Minibinder variants against a Bacteroidota sensor of ECF-type sigma factor

The target is a sensor of ECF-type sigma factor from Bacteroidota, possibly a single domain of it.

Target sequence: MKRYSKILRNLALITSVMIVAQTIQAQGDPGYKYQQKREKIKAHRIAFITEKLDLSPEEAQIFWPVYNEQEAKMEEEIKGFREKYDISPRNIWEISDKEAEELADAQLEHEQKMLNLKKEFHAQLKQILPPKKILMLIEADREFKVELMKRLSGR

Starting minibinder sequence: MTEEELVEYLARLIYSRSFPSGDMLPYPVLTAIGSDDDLTEEDKKELASMFLDFDKYYYGGYYDE

The two are predicted to dock like this:
Amino acid sequence: MKRYSKILRNLALITSVMIVAQTIQAQGDPGYKYQQKREKIKAHRIAFITEKLDLSPEEAQIFWPVYNEQEAKMEEEIKGFREKYDISPRNIWEISDKEAEELADAQLEHEQKMLNLKKEFHAQLKQILPPKKILMLIEADREFKVELMKRLSGR
Amino acid sequence: MTEEELVEYLARLIYSRSFPSGDMLPYPVLTAIGSDDDLTEEDKKELASMFLDFDKYYYGGYYDE
């Protein structure tokens, strides 16, 4: 019995998932609704993180301007990468080897830039927050994405 | 899988893949779902749909600007 059938099945399933992804992506929201959703996400993040870190009013007044500046830098890098490279799951198996190599190389560079931004933010946080709250923030950022996904799925 | 089980499955993927960079690219998540032999075809499709809805909601505006 050849092992190709399991590999071909998995490749077909990955391809099927990619086709569904393309269809959903092409039916995206209007730009105005997108901007409203982005502002709603920011407001929810502020409430979520303030509660999770138990920020005092004094801490919050200093923290949020720094967090918002860092968030803007990370958003700019994410936007630039995702616009320049088609990171949509559509047709990943149909891109050329050269395009795949370029994307793989660029993804590593993107991850390096994101990590550098996080290290810069961490250096600033050390002057603003107690160390335990910095650890809590790292976990809160991960938890916020999970919370948002759960809200979208479960209402 | 039940809806609650699907949500928990996706929550674990999002949590694990959000660190350290913070930019969770779609194709590794979709590949992980598609490669999981313990999932039925229907579960894989539902998980992919749920993730792409989240990805579009969380990151979608970056594509249009």

All structures and effects on binding are computed rather than measured, and may be mistaken.

The first variant applies I14A, L30V and Y62Q to the starting binder, the initial baseline. I14 lies against target K145, V146 and M149, L30 meets target P89, and Y62 rests on target E75, I78 and K79, hydrogen bonding to E75. The combination is predicted to be harmful. V30 still reaches target P89, but A14 and Q62 only graze the target, and the binder shifts. Lost nonpolar surface may contribute, though no single mutation can be blamed.

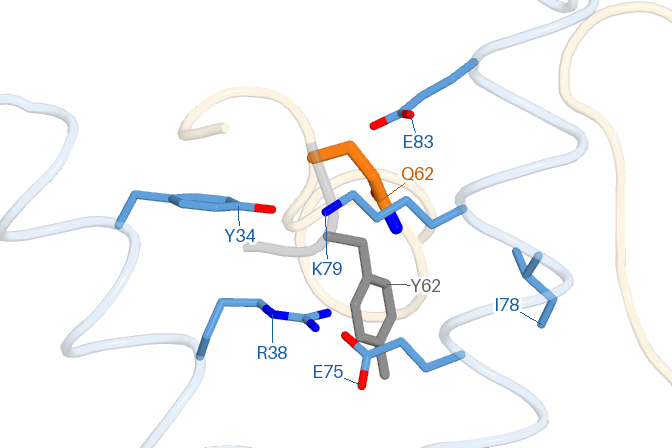
Y62Q with target E75, I78 and K79, showing the old side chain in gray, the new one in orange and target residues in blue. These views use one predicted model apiece and draw its polar contacts as dashes; some don't hold up in repeat predictions, and the text doesn't count them.

D64S changes a binder tail residue that has no stable target contact. This variant is a poorer predicted binder than the baseline. S64 is equally unengaged, yet the binder moves and its Y15 loses hydrogen bonds to target E139 and R142. Local contacts do not explain this.

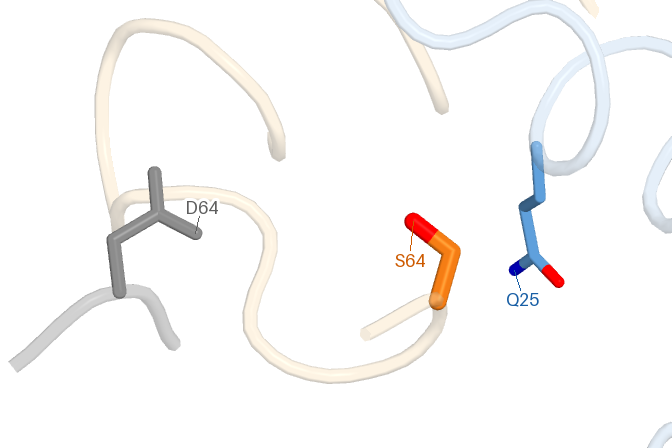
D64S near target Q25, with the old binder superposed on the new pose.

K45N alters a residue of binder helix 3 that also lies off the interface. The mutation is predicted to be harmful. N45 gains no contact, and the binder again shifts and loses its Y15 hydrogen bonds, for no evident reason.

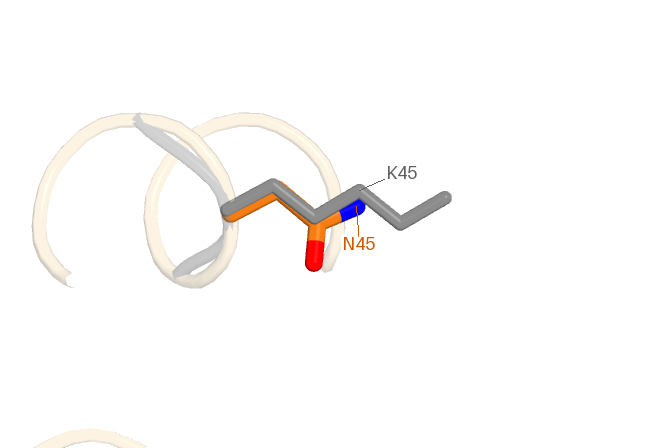
K45N, with the old binder superposed on the new pose and no target residue near enough to draw.

The next variant combines A11T, S21M and P26E. In the binder, A11 brushes target V146, M149 and K150, S21 brushes target M74, M114 and K118, and P26 lightly meets target R82. The result is a far poorer predicted binder. No reliable complex emerges, so crowding by the larger side chains is only a guess.

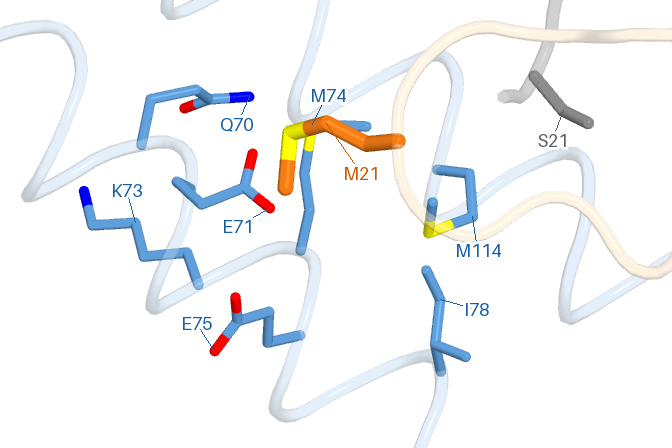
S21M near target M74, I78 and M114, with the variant superposed on the earlier pose.

S16W, Y58T and Y63S are tested together. Binder S16 grazes target R142, Y58 sits among target I41, F144, K145 and L148 and hydrogen bonds to R45, and Y63 hydrogen bonds to target R82. This set is predicted to be harmful. W16 adds little, S63 loses contact, and T58 makes only a backbone hydrogen bond to target R38. Removing the ring at binder position 58 from its largely nonpolar pocket is a plausible cause.

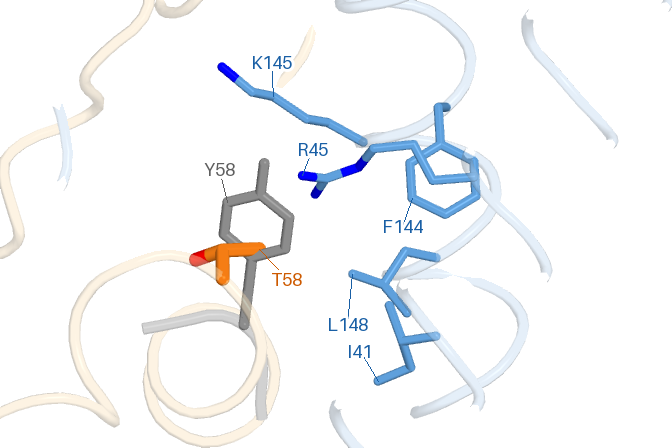
Y58T with target I41, R45, F144, K145 and L148.

D55S, Y62R and E65D follow. Binder D55 and E65 form salt bridges with target R82 and K79, respectively, and Y62 lies along target E75, I78 and K79. Together the mutations are predicted to be very harmful. The complex cannot be placed with confidence, but removing an acid and adding an arginine may suit this basic patch poorly.

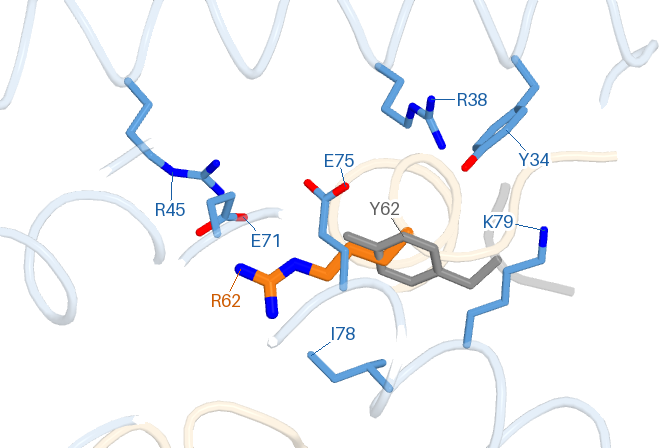
Y62R near target E75, I78 and K79, with the variant superposed on the earlier pose.

E65W alone replaces the binder's terminal glutamate, which pairs with target K79. This variant is a much poorer predicted binder. W65 only skims target E83, and the binder is displaced, losing the Y15 hydrogen bonds. The bulky ring may favor a different placement, so the missing salt bridge need not be the cause.

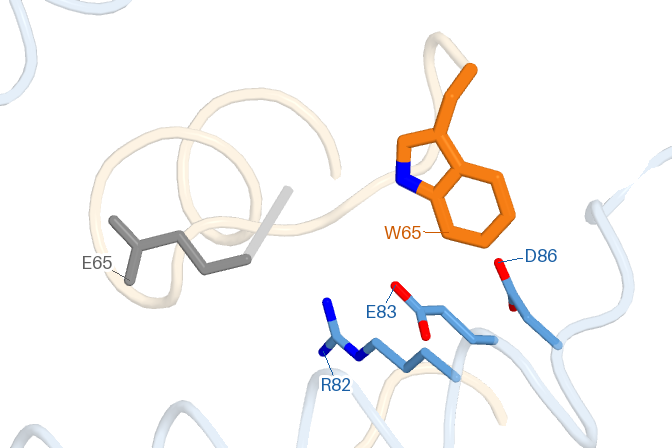
E65W near target R82, E83 and D86, with the old binder superposed on the new pose.

Another variant joins G34N, Y62E and E65V. G34, in binder helix 2, has no lasting target contact, while Y62 and E65 hold the tail against target E75, I78 and K79. The combination is predicted to be helpful, and all three mutations enter the baseline. None of the new residues contacts the target steadily, so the contacts leave the gain unexplained. The original tail interactions appear dispensable in this setting.

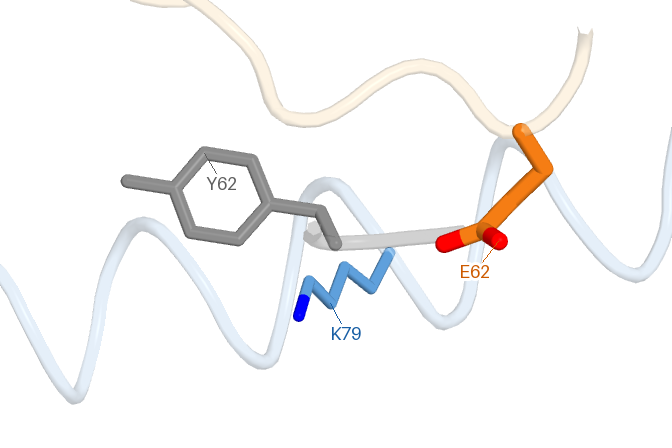
Y62E near target K79, with the old binder superposed on the new pose.

F19L, P20S and L25N alter the binder loop between helices 1 and 2. F19 touches target I138 and R142, the P20 backbone hydrogen bonds to target K118, and L25 lies against target F81 and Q107. The outcome is a far poorer predicted binder. L19 keeps only target R142, S20 disengages, N25 makes faint contact, and binder D23 loses its salt bridge to target R82. A polar residue beside target F81 may loosen the loop, though that mutation is not isolated.

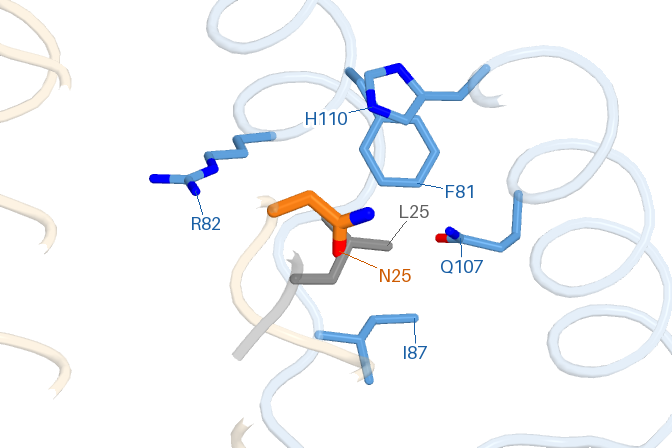
L25N with target F81, R82, Q107 and H110.

M50L changes a residue of binder helix 3 that just reaches target M149 and S153. It is predicted to be harmful. L50 lies against target L152 and S153, but binder Y15 loses target E139 and binder I14 loses target K145. The branched side chain may gain local contact at the expense of helix 1.

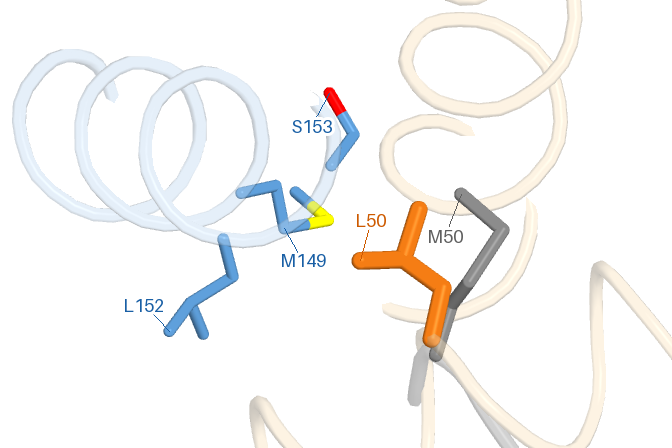
M50L with target M149, L152 and S153.

I14V, F54L and E62R come next. Binder I14 and F54 both lie against target K145 and M149, F54 also meets target L148, and E62 is unengaged. These mutations are predicted to be strongly harmful. V14 and L54 both lose target K145, R62 hovers near target K79 and R82, and the binder shifts. Reduced nonpolar bulk and charge repulsion could each contribute.

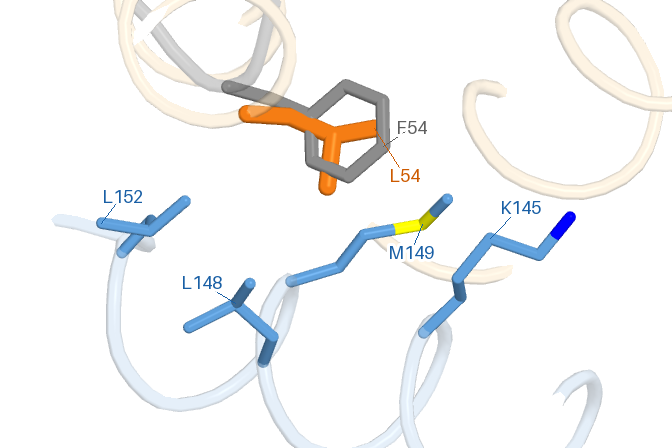
F54L with target K145, L148, M149 and L152.

A further variant carries S21N, F54L and Y57F. Binder S21 grazes target K118 and K145, F54 covers target K145, L148 and M149, and Y57 contacts target Y34, K37, R38, I41 and L152. It is a much poorer predicted binder. No dependable arrangement is found, although sharing F54L with the previous variant casts suspicion on that mutation.

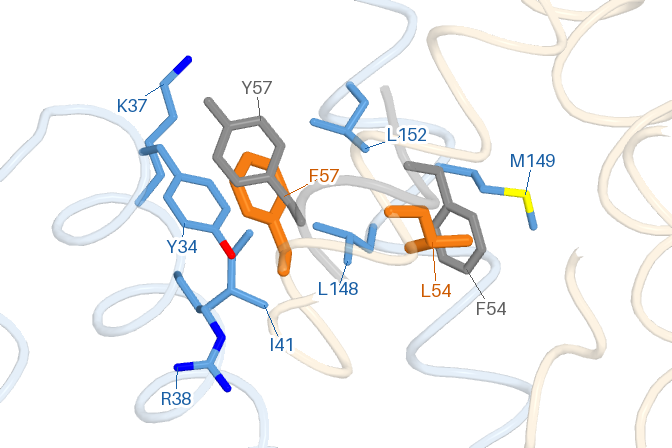
Y57F and F54L with target Y34, K37, I41, L148, M149 and L152.

E3K, L25G and D55I are combined. Binder E3 skims target S153, L25 rests on target F81 and Q107, and D55 pairs with target R82. The set is predicted to be very harmful. K3 gains a hydrogen bond to the target S153 backbone, but G25 loses contact and I55 touches target R82 without a complementary charge. Binder D23 also loses its salt bridge, as it does in the variant containing L25N, suggesting that leucine helps position the loop.

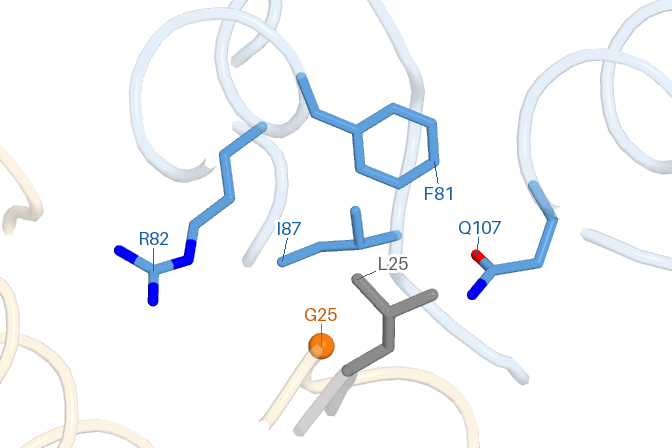
L25G with target F81, R82, I87 and Q107.

Y15F removes a hydroxyl from binder helix 1. Y15 hydrogen bonds to target E139, lies against target R142 and V146, and bonds to R142 through its backbone. This single mutation gives a far poorer predicted binder. F15 contacts target R142, K145 and V146 but makes neither hydrogen bond. The hydroxyl probably fixes the ring's position by donating to the target carboxylate.

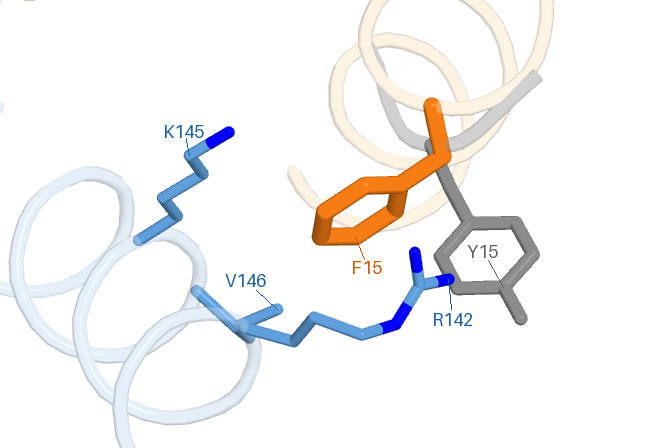
Y15F with target R142, K145 and V146, with the old binder superposed on the new pose.

F54L is now tested alone, replacing the binder ring that covers target K145, L148 and M149. It is predicted to be strongly harmful. L54 reaches the same residues, but the binder shifts, its I14 loses target K145 and M149, and its Y15 loses the bond to target E139. The larger, flat ring probably sets the spacing for neighboring contacts, which fits all three variants carrying this mutation.

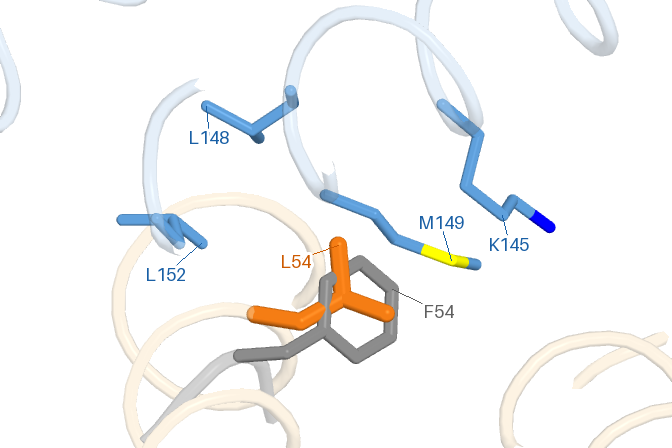
F54L with target K145, L148, M149 and L152.

V7L, P20L and L30Q are applied together. Binder V7 touches target K150, the P20 backbone bonds to target K118, and L30 meets target P89. The variant is a much poorer predicted binder. L7 moves to target M149, S153 and R155, Q30 keeps target P89, L20 disengages, and binder Y27 loses its hydrogen bond to target Q107. Removing proline may make the loop less rigid, but the effects cannot be separated.

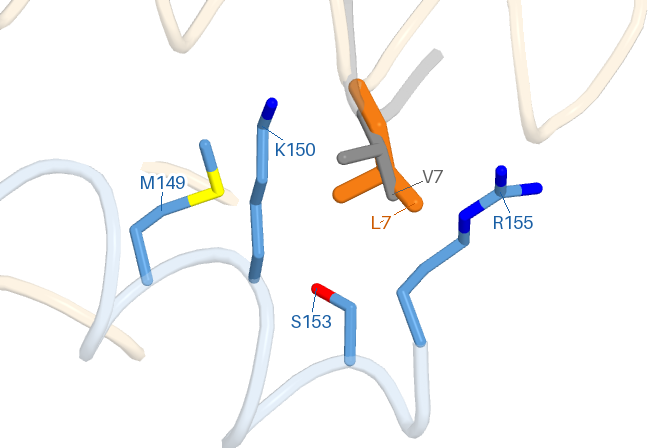
V7L with target M149, K150, S153 and R155.

D55Q neutralizes the acid in binder helix 3 that pairs with target R82. The mutation is predicted to be harmful. Q55 still hydrogen bonds to that arginine, but the salt bridge is gone. Negative charge therefore seems to matter here, consistent with the variants containing D55S and D55I.

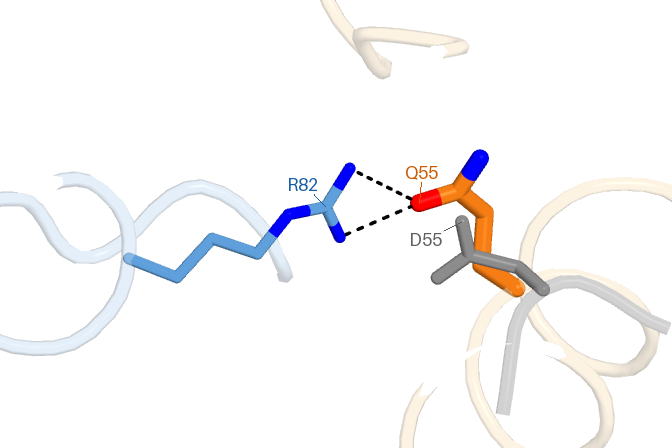
D55Q with target R82.

F19K replaces the binder loop ring that touches target I138 and R142. This variant is a better predicted binder and becomes the baseline. K19 forms a salt bridge with target E111. In binder helix 2, Y27 gains target I95 and L30 gains target R90 and N91, while binder P20 gives up its bond to target K118. The new charge pair may settle the loop and bring helix 2 closer to the target.

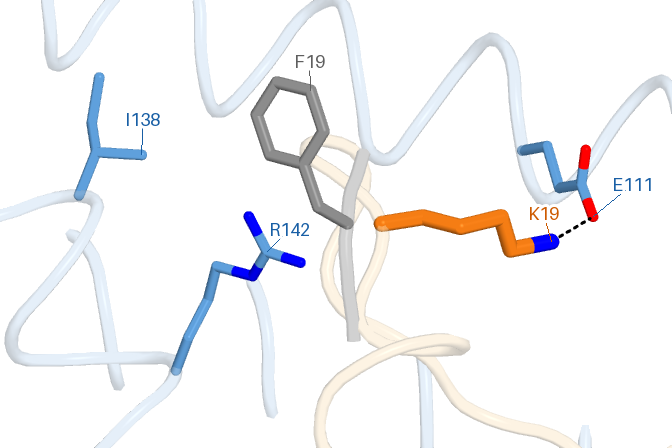
F19K with target E111, I138 and R142.

The best design carries F19K, G34N, Y62E and E65V. It is a far better predicted binder than the starting design, and its interface is modelled with confidence.

Final sequence: MTEEELVEYLARLIYSRSKPSGDMLPYPVLTAINSDDDLTEEDKKELASMFLDFDKYYYGGEYDV

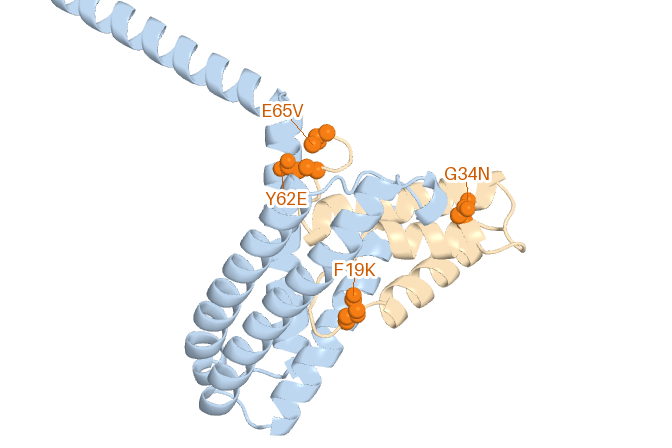
The final complex, with the target in pale blue, the binder in pale orange and side chains that differ from the start as orange spheres.

Against this target, the predictions favor a binder with phenylalanine at position 54, covering target K145, L148 and M149, and tyrosine at 15, donating a hydrogen bond to target E139. They also favor complementary charges, with binder D55 facing target R82 and binder K19 facing target E111. Single mutations support each of these choices.

Less direct evidence favors large nonpolar or aromatic side chains at binder I14 beside target M149, binder L25 beside target F81, and binder Y58 beside target F144 and L148. Binder D23, Y27 and Y57 also contribute many modelled contacts, though none is tested alone. The predictions disfavor shrinking the central hydrophobic residues, removing the Y15 hydroxyl, neutralizing D55, or placing leucine at 50 or tryptophan at 65. Binder positions outside the interface also call for caution, since K45N and D64S both weaken predicted binding.